# A nanobody against bacterial ferredoxin

The target is a bacterial ferredoxin.

Target sequence: MATHFVTLITPEGETRLECSEDLSILDTASAHGLALPAVCRGGACSACVAKQVAGEAPDQSEQSYLSDEEVEAGYVLLCVAYARGECSFETHKTAEYLEQLAAKEV

Starting nanobody, numbered sequentially along the chain: QVQLVESGGGLVQAGGSLRLSCAASGSTSGIEFMGWYRQAPGKQRDFLAVIYPGDVTIYADSVKGRFTISRDNAKNTAYLQMNSLKVEDTAVYYCAAILVSRPGYLYWGQGTQVTVSS

Modelled complex:
Amino acid sequence: MATHFVTLITPEGETRLECSEDLSILDTASAHGLALPAVCRGGACSACVAKQVAGEAPDQSEQSYLSDEEVEAGYVLLCVAYARGECSFETHKTAEYLEQLAAKEV
Amino acid sequence: QVQLVESGGGLVQAGGSLRLSCAASGSTSGIEFMGWYRQAPGKQRDFLAVIYPGDVTIYADSVKGRFTISRDNAKNTAYLQMNSLKVEDTAVYYCAAILVSRPGYLYWGQGTQVTVSS
């Protein structure tokens, strides 16, 4: 089973996890005792949103919330994001995401 | 479709407290979250707080520790308790919601004015 190192940059610091390709980044973090924001856990809400800052784009084909532009800008729903190479994310980006969402309606 | 109506705004002295309410009506069973934003004159609308199902809450750094979002699901109402108010908190406060049927689409109330005097 292939694994990849994922770095999560949280407000409390950086954590590096070894993530299986078959387990979401959110579930991997939970298994290591790192609590990340989540509500729906199905890629249909904004609570688990993070922003990718480095590395290989994850597979988040199950997500149904983010626009194509938001995905291109690096937003990721960690609850349905699966690592496909070494990658890094800034977590706890819900406030930033919701701010930019409101700004688009201008 | 959902309709949001804010109440509780007004004039308050710096250091004081105020509680805003946002009543939701219409298709309320599909609400993903309810939240609060504010807009001061000449500025963009700033995110303040959001509450998701299961009472998961997220705050903007600028209000963390002073503002508390809560909800009453029986009344389909969200609240924003604002403590230790500062003159820079003066703005129109807007309730917002997203429905699960329309991801990424913010429904807005008409806003309620909060004015903090020194």

All structures and outcomes here are computed predictions, not laboratory measurements.

## The target's terminal helix and Val39 loop

Trial 1 makes V56L/L106H, and the design ranks better. In CDR2, Leu56 meets target Val39 as valine did. In CDR3, His106 keeps leucine's place against target Leu101, Ala102 and Glu105, and adds side-chain and backbone hydrogen bonds to that glutamate. Framework Tyr37 loses its hold on target Leu98. Histidine plausibly suits this partly polar site, but neither mutation is tested alone. Both enter the running best.

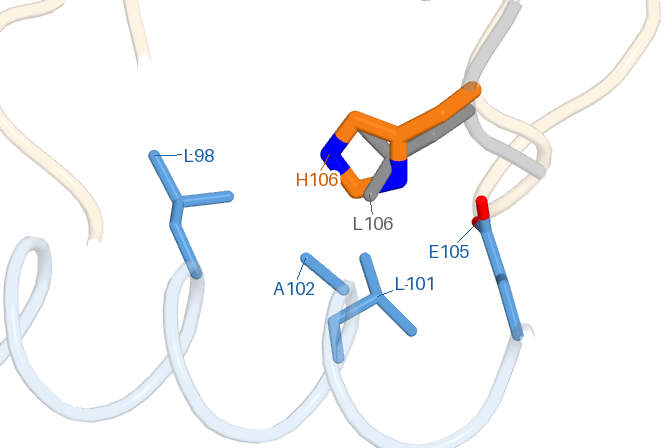
L106H beside target Leu101, Ala102 and Glu105, with the old side chain gray, the new one orange and target residues blue. These views use one predicted model apiece and draw its polar contacts as dashes; the description keeps to bonds found in a majority of the models.

With Y52W/I98V in trial 2, the modelled interface deteriorates sharply. Trp52 in CDR2 retains tyrosine's contacts with target Val39, Ala47 and Thr94, but not its hydrogen bond to Ser46. In CDR3, Val98 still grazes target Tyr65 but no longer reaches Leu101. The larger ring may crowd its site, or the smaller valine may support its loop poorly. The pair is dropped.

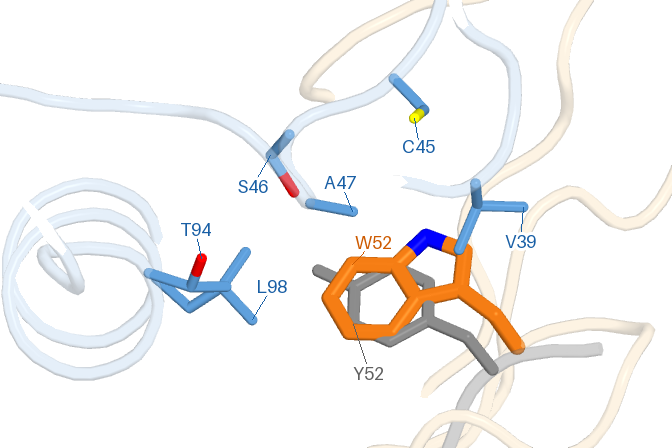
Y52W among target Val39, Ser46, Ala47 and Thr94.

Trial 3, Y52F, ranks about level with the running best and is not adopted. Phenylalanine keeps the same nonpolar contacts and gives up the bond to target Ser46. The hydroxyl therefore seems dispensable, and losing that bond is unlikely to explain trial 2.

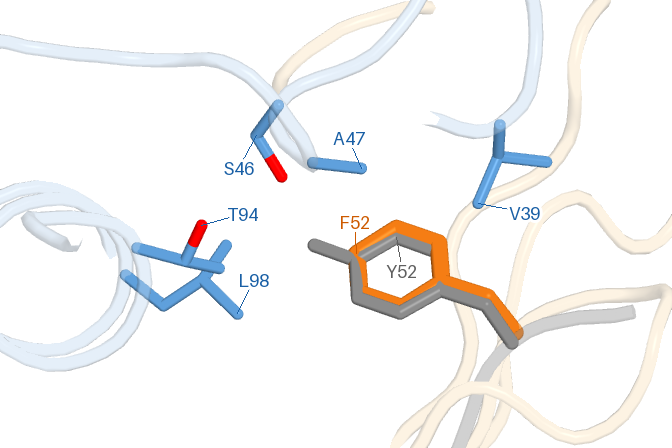
Y52F with target Val39, Ser46, Ala47 and Thr94.

## Around target Tyr65 and Thr94

The predicted effect of E32D in trial 4 is negative. Glu32 in CDR1 lies against target Cys45 and Tyr65, hydrogen bonding to Tyr65 and the Ser46 backbone. Aspartate has the same charge but is one carbon shorter, and only brushes Cys45. Reach appears to matter, and glutamate stays.

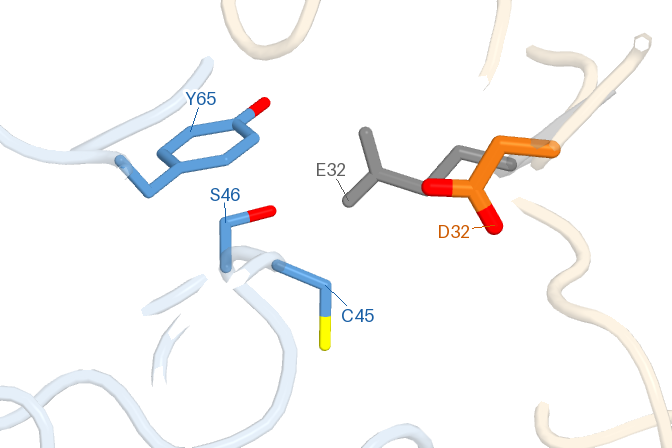
E32D near target Cys45, Ser46 and Tyr65.

Trial 5 introduces G104P in CDR3, and the modelled interface improves. Glycine only skims target Tyr65, Leu101 and Glu105, whereas proline rests against Tyr65, taking over from binder Pro103. Binder Arg102 gains a hydrogen bond to the target's Ser64 backbone, and framework Arg45 and Trp108 meet target Val106. Proline restricts the backbone and may hold the loop in a favorable shape. It joins the running best.

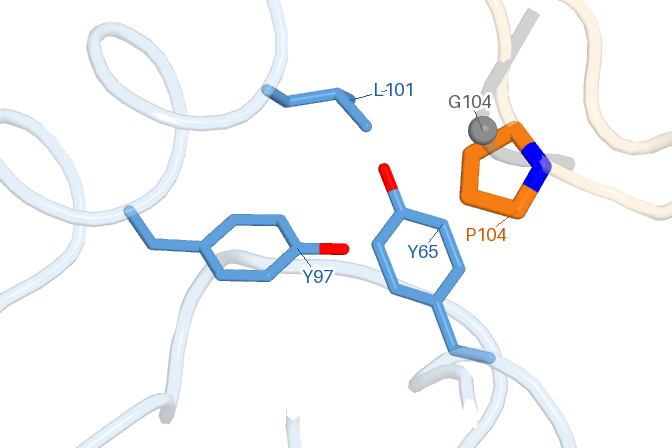
G104P with target Tyr65, Tyr97 and Leu101.

I58T, in trial 6, ranks worse and is discarded. Ile58 in CDR2 sits against target Thr94, while the smaller, more polar threonine makes only glancing contact with Thr94 and Ala95. Binder Glu32 also loses hydrogen bonds. The start of this target helix seems to prefer a larger nonpolar partner.

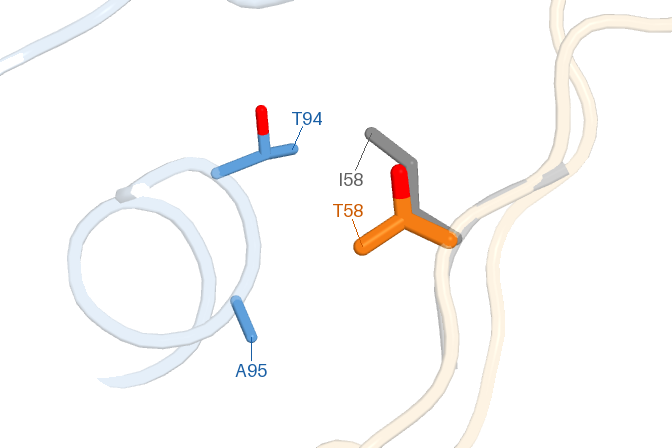
I58T beside target Thr94 and Ala95.

## The CDR loops across the target surface

Trial 7 combines Y52L/P104E, with a strongly negative predicted effect. The binder's ring against target Val39 and Ala47 and its proline against Tyr65 are replaced together, and the model no longer places the binder reliably. With no new contacts to interpret, the loss cannot be assigned to either mutation. Neither is kept.

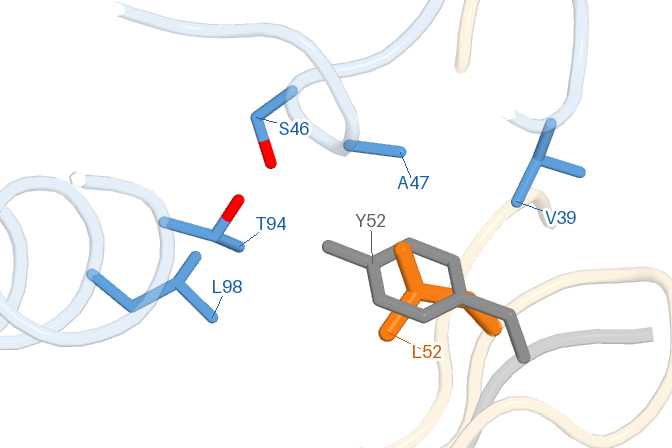
Y52L with target Val39, Ser46 and Ala47.

In trial 8, P104G/Y105A ranks worse and is set aside. Glycine loosens the contact with target Tyr65, and binder Arg102 loses its bond to the Ser64 backbone. Alanine hardly reaches target Glu105, which the tyrosine had leaned against. Undoing trial 5 could account for the decline, so the alanine's share is unknown.

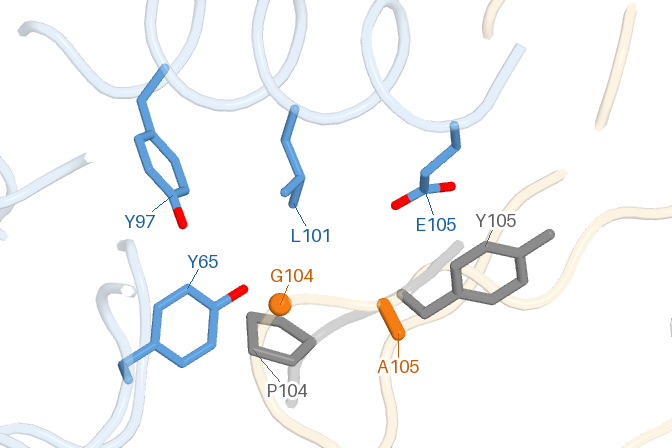
P104G/Y105A near target Tyr65, Leu101 and Glu105.

The modelled interface deteriorates greatly with P104T/Y105F in trial 9. Thr104 contacts target Tyr65 and also Leu101, and Phe105 stays against target Glu105. However, binder Glu32 loses its Cys45 contact and hydrogen bonds to target Ser46 and Tyr65. Removing the proline's constraint or the tyrosine's hydroxyl may shift the loops, despite sound local contacts. The running best stands.

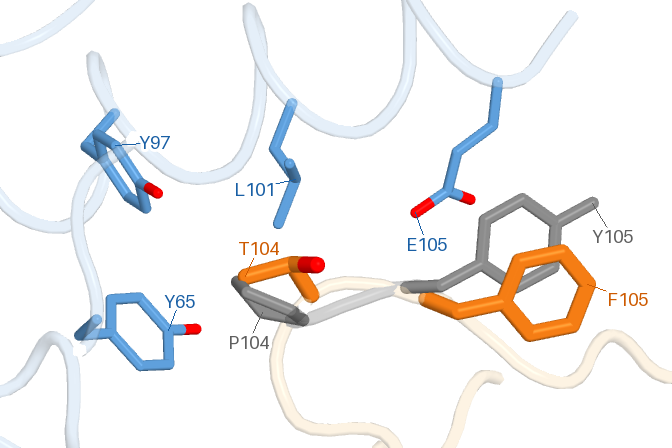
P104T/Y105F with target Tyr65, Leu101 and Glu105.

For F33H in trial 10, the predicted effect is roughly neutral. Phe33 in CDR1 lies against target Leu98, while histidine only brushes Ser46, Tyr65 and Leu98. The phenylalanine's contact apparently offers little net benefit, though it remains in the running best.

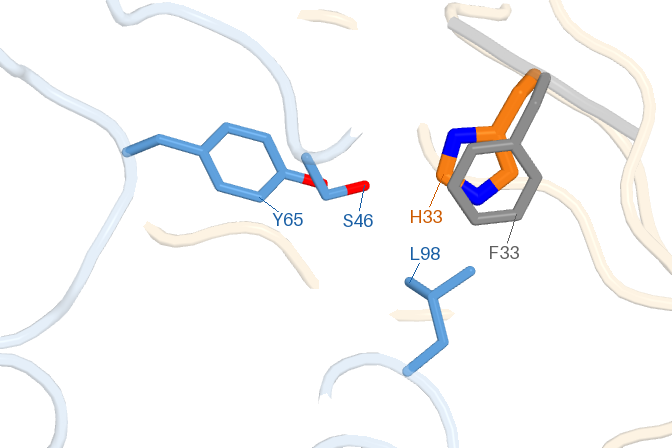
F33H near target Ser46, Tyr65 and Leu98.

Trial 11, P104W, ranks far worse and is rejected. Despite its size, tryptophan gives up proline's contact with target Tyr65 and merely grazes Leu101 and Glu105. Binder Glu32 also comes away from Tyr65. As in trial 5, loop shape seems to count for more than side-chain area.

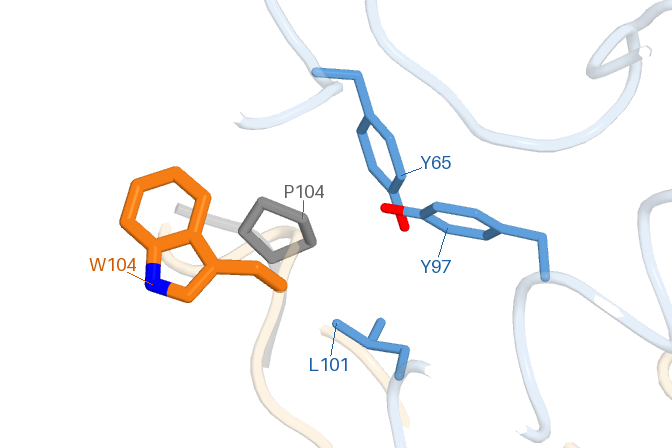
P104W with target Tyr65, Tyr97 and Leu101.

I98P in trial 12 has a large negative predicted effect. Binder Ile98 touches target Tyr65, Leu98 and Leu101 only lightly, and proline makes no lasting contact. Binder Glu32 loses target Tyr65, and Arg45 loses target Val106. Proline cannot donate a backbone hydrogen bond and may distort the base of CDR3, so isoleucine is retained.

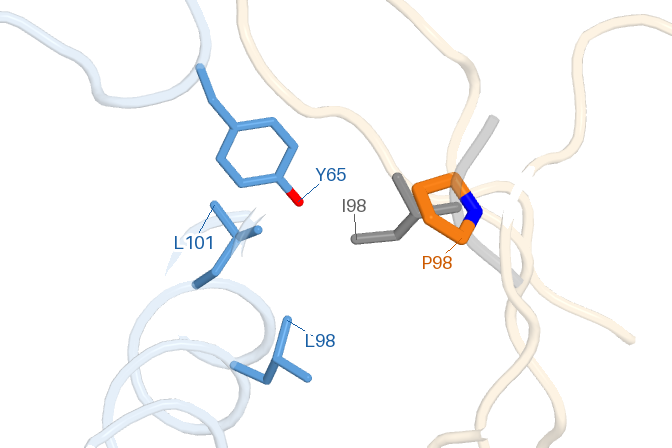
I98P near target Tyr65, Leu98 and Leu101.

Under E32M/H106P, trial 13 ranks much worse. Met32 keeps the contact with target Cys45 but none of glutamate's hydrogen bonds. Pro106 only skims target Leu101, forfeiting histidine's contact with Ala102 and both bonds to Glu105. Polar interactions vanish at two sites, and either loss may contribute. Both mutations are dropped.

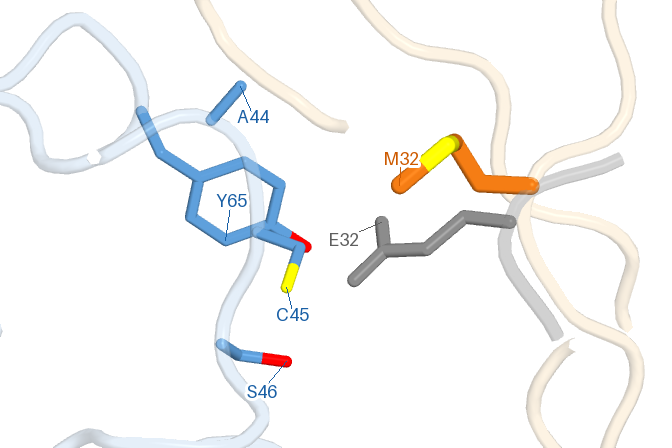
E32M beside target Cys45, Ser46 and Tyr65.

Trial 14 makes Y52M/R102L, and the modelled interface deteriorates markedly. Met52 still meets target Val39 and Ala47, without the bond to Ser46. Leu102 lies against target Ser64 and Tyr65 but loses arginine's hydrogen bonds to Ser64, and binder Glu32 loses contacts too. The missing ring or the missing arginine could be responsible, and neither mutation carries forward.

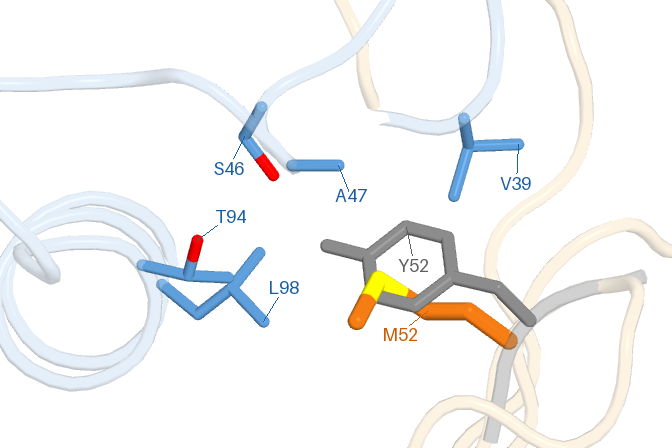
Y52M with target Val39, Ser46 and Ala47.

## CDR3 and CDR1 along the helix

On its own, Y105L ranks far worse in trial 15. Unlike tyrosine, leucine makes no persistent contact with target Glu105. Neighboring binder His106 also loses its Ala102 contact and its backbone bond to that glutamate. The tyrosine, which stays, probably helps seat this stretch of CDR3 on the helix.

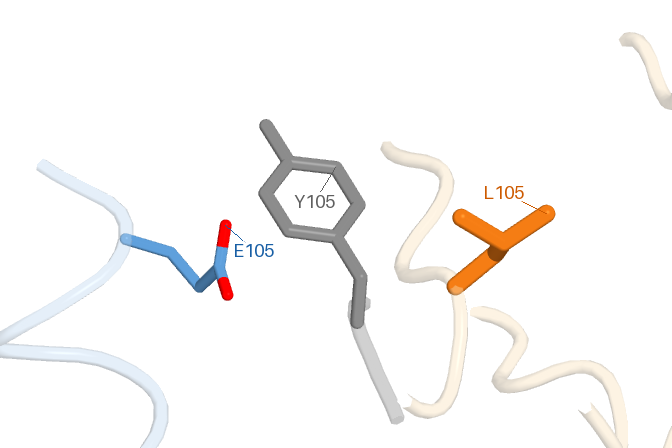
Y105L beside target Glu105.

The predicted effect of F33L/H106R in trial 16 is strongly negative. Leu33 leaves target Leu98 and just brushes Ser46. Arg106 forms a salt bridge with target Glu105, but lacks histidine's backbone bond and Ala102 contact, and the framework loses target Val106. Charge pairing does not rescue the design, although the two effects cannot be separated. The pair is discarded.

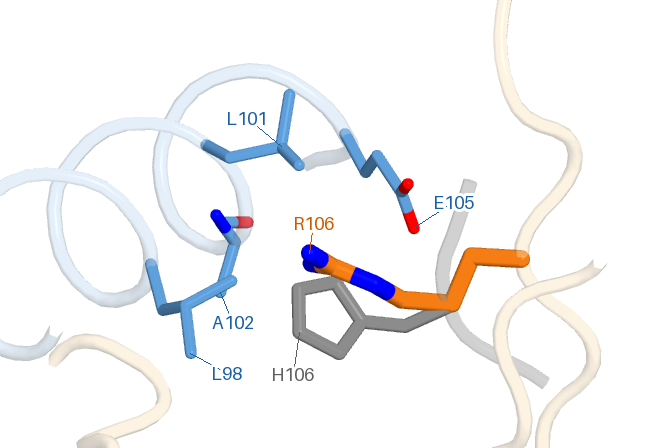
H106R with target Leu101, Ala102 and Glu105.

With F33S in trial 17, the modelled interface improves, and serine enters the running best. Phenylalanine's contact with target Leu98 disappears, and serine makes no stable contact of its own. Binder Glu32 also loses its Tyr65 contact and hydrogen bonds to target Ser46 and Tyr65. The contacts do not explain the gain, and they caution against blaming earlier declines on those bonds alone.

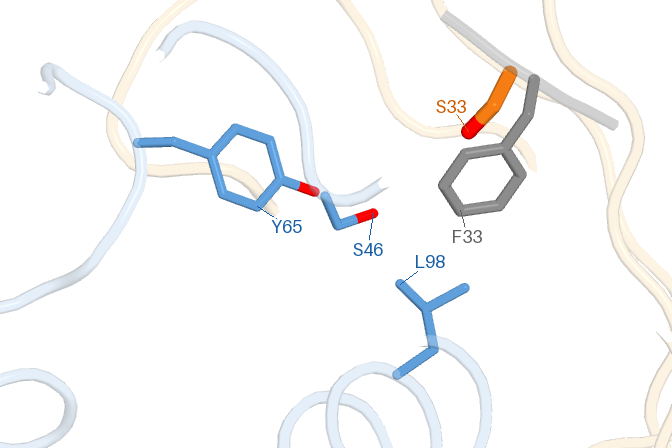
F33S near target Ser46, Tyr65 and Leu98.

## What this target wants from a binder

The best design overall carries F33S/V56L/G104P/L106H. It ranks far better than the start, and its interface is predicted with confidence.

Final sequence: QVQLVESGGGLVQAGGSLRLSCAASGSTSGIESMGWYRQAPGKQRDFLAVIYPGDLTIYADSVKGRFTISRDNAKNTAYLQMNSLKVEDTAVYYCAAILVSRPPYHYWGQGTQVTVSS

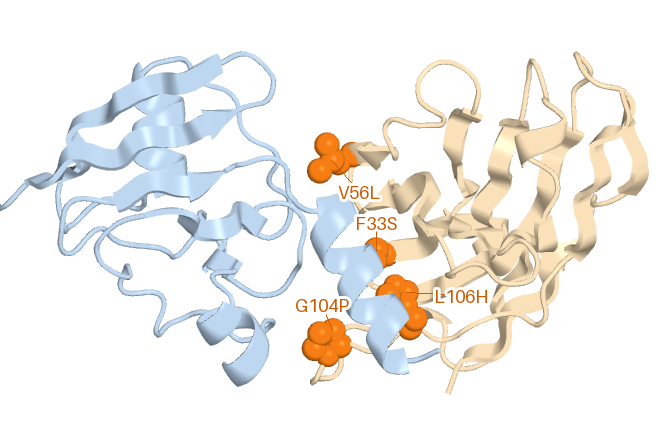
The whole final complex, with the target pale blue, the binder pale orange and side chains that differ from the start as orange spheres.

Along the target's terminal helix, the predictions favor nonpolar cover with hydrogen bonds at Glu105. Binder Ile58 covers Thr94, Phe47 and Val50 meet Leu98, and Tyr37 and Trp108 meet Ala102, though only Ile58 among these is varied. Binder Tyr105 lies against target Glu105, while His106 and Trp108 hydrogen bond to it.

At the target's loops, the predictions favor tyrosine or phenylalanine at binder position 52 against Val39 and Ala47, a glutamate long enough to reach Cys45 at position 32, and proline at position 104 against Tyr65. Binder Arg102 adds a hydrogen bond, which in the final model goes to the target's Ala44 backbone. Position 33 needs no target contact, and small, polar serine fares best there.

The predictions argue against shorter side chains at binder positions 32 and 58, proline at 98, tryptophan at 104 and leucine at 105. Tryptophan, leucine or methionine at 52 and proline or arginine at 106 also warrant caution, although each fares poorly only in combination with another mutation.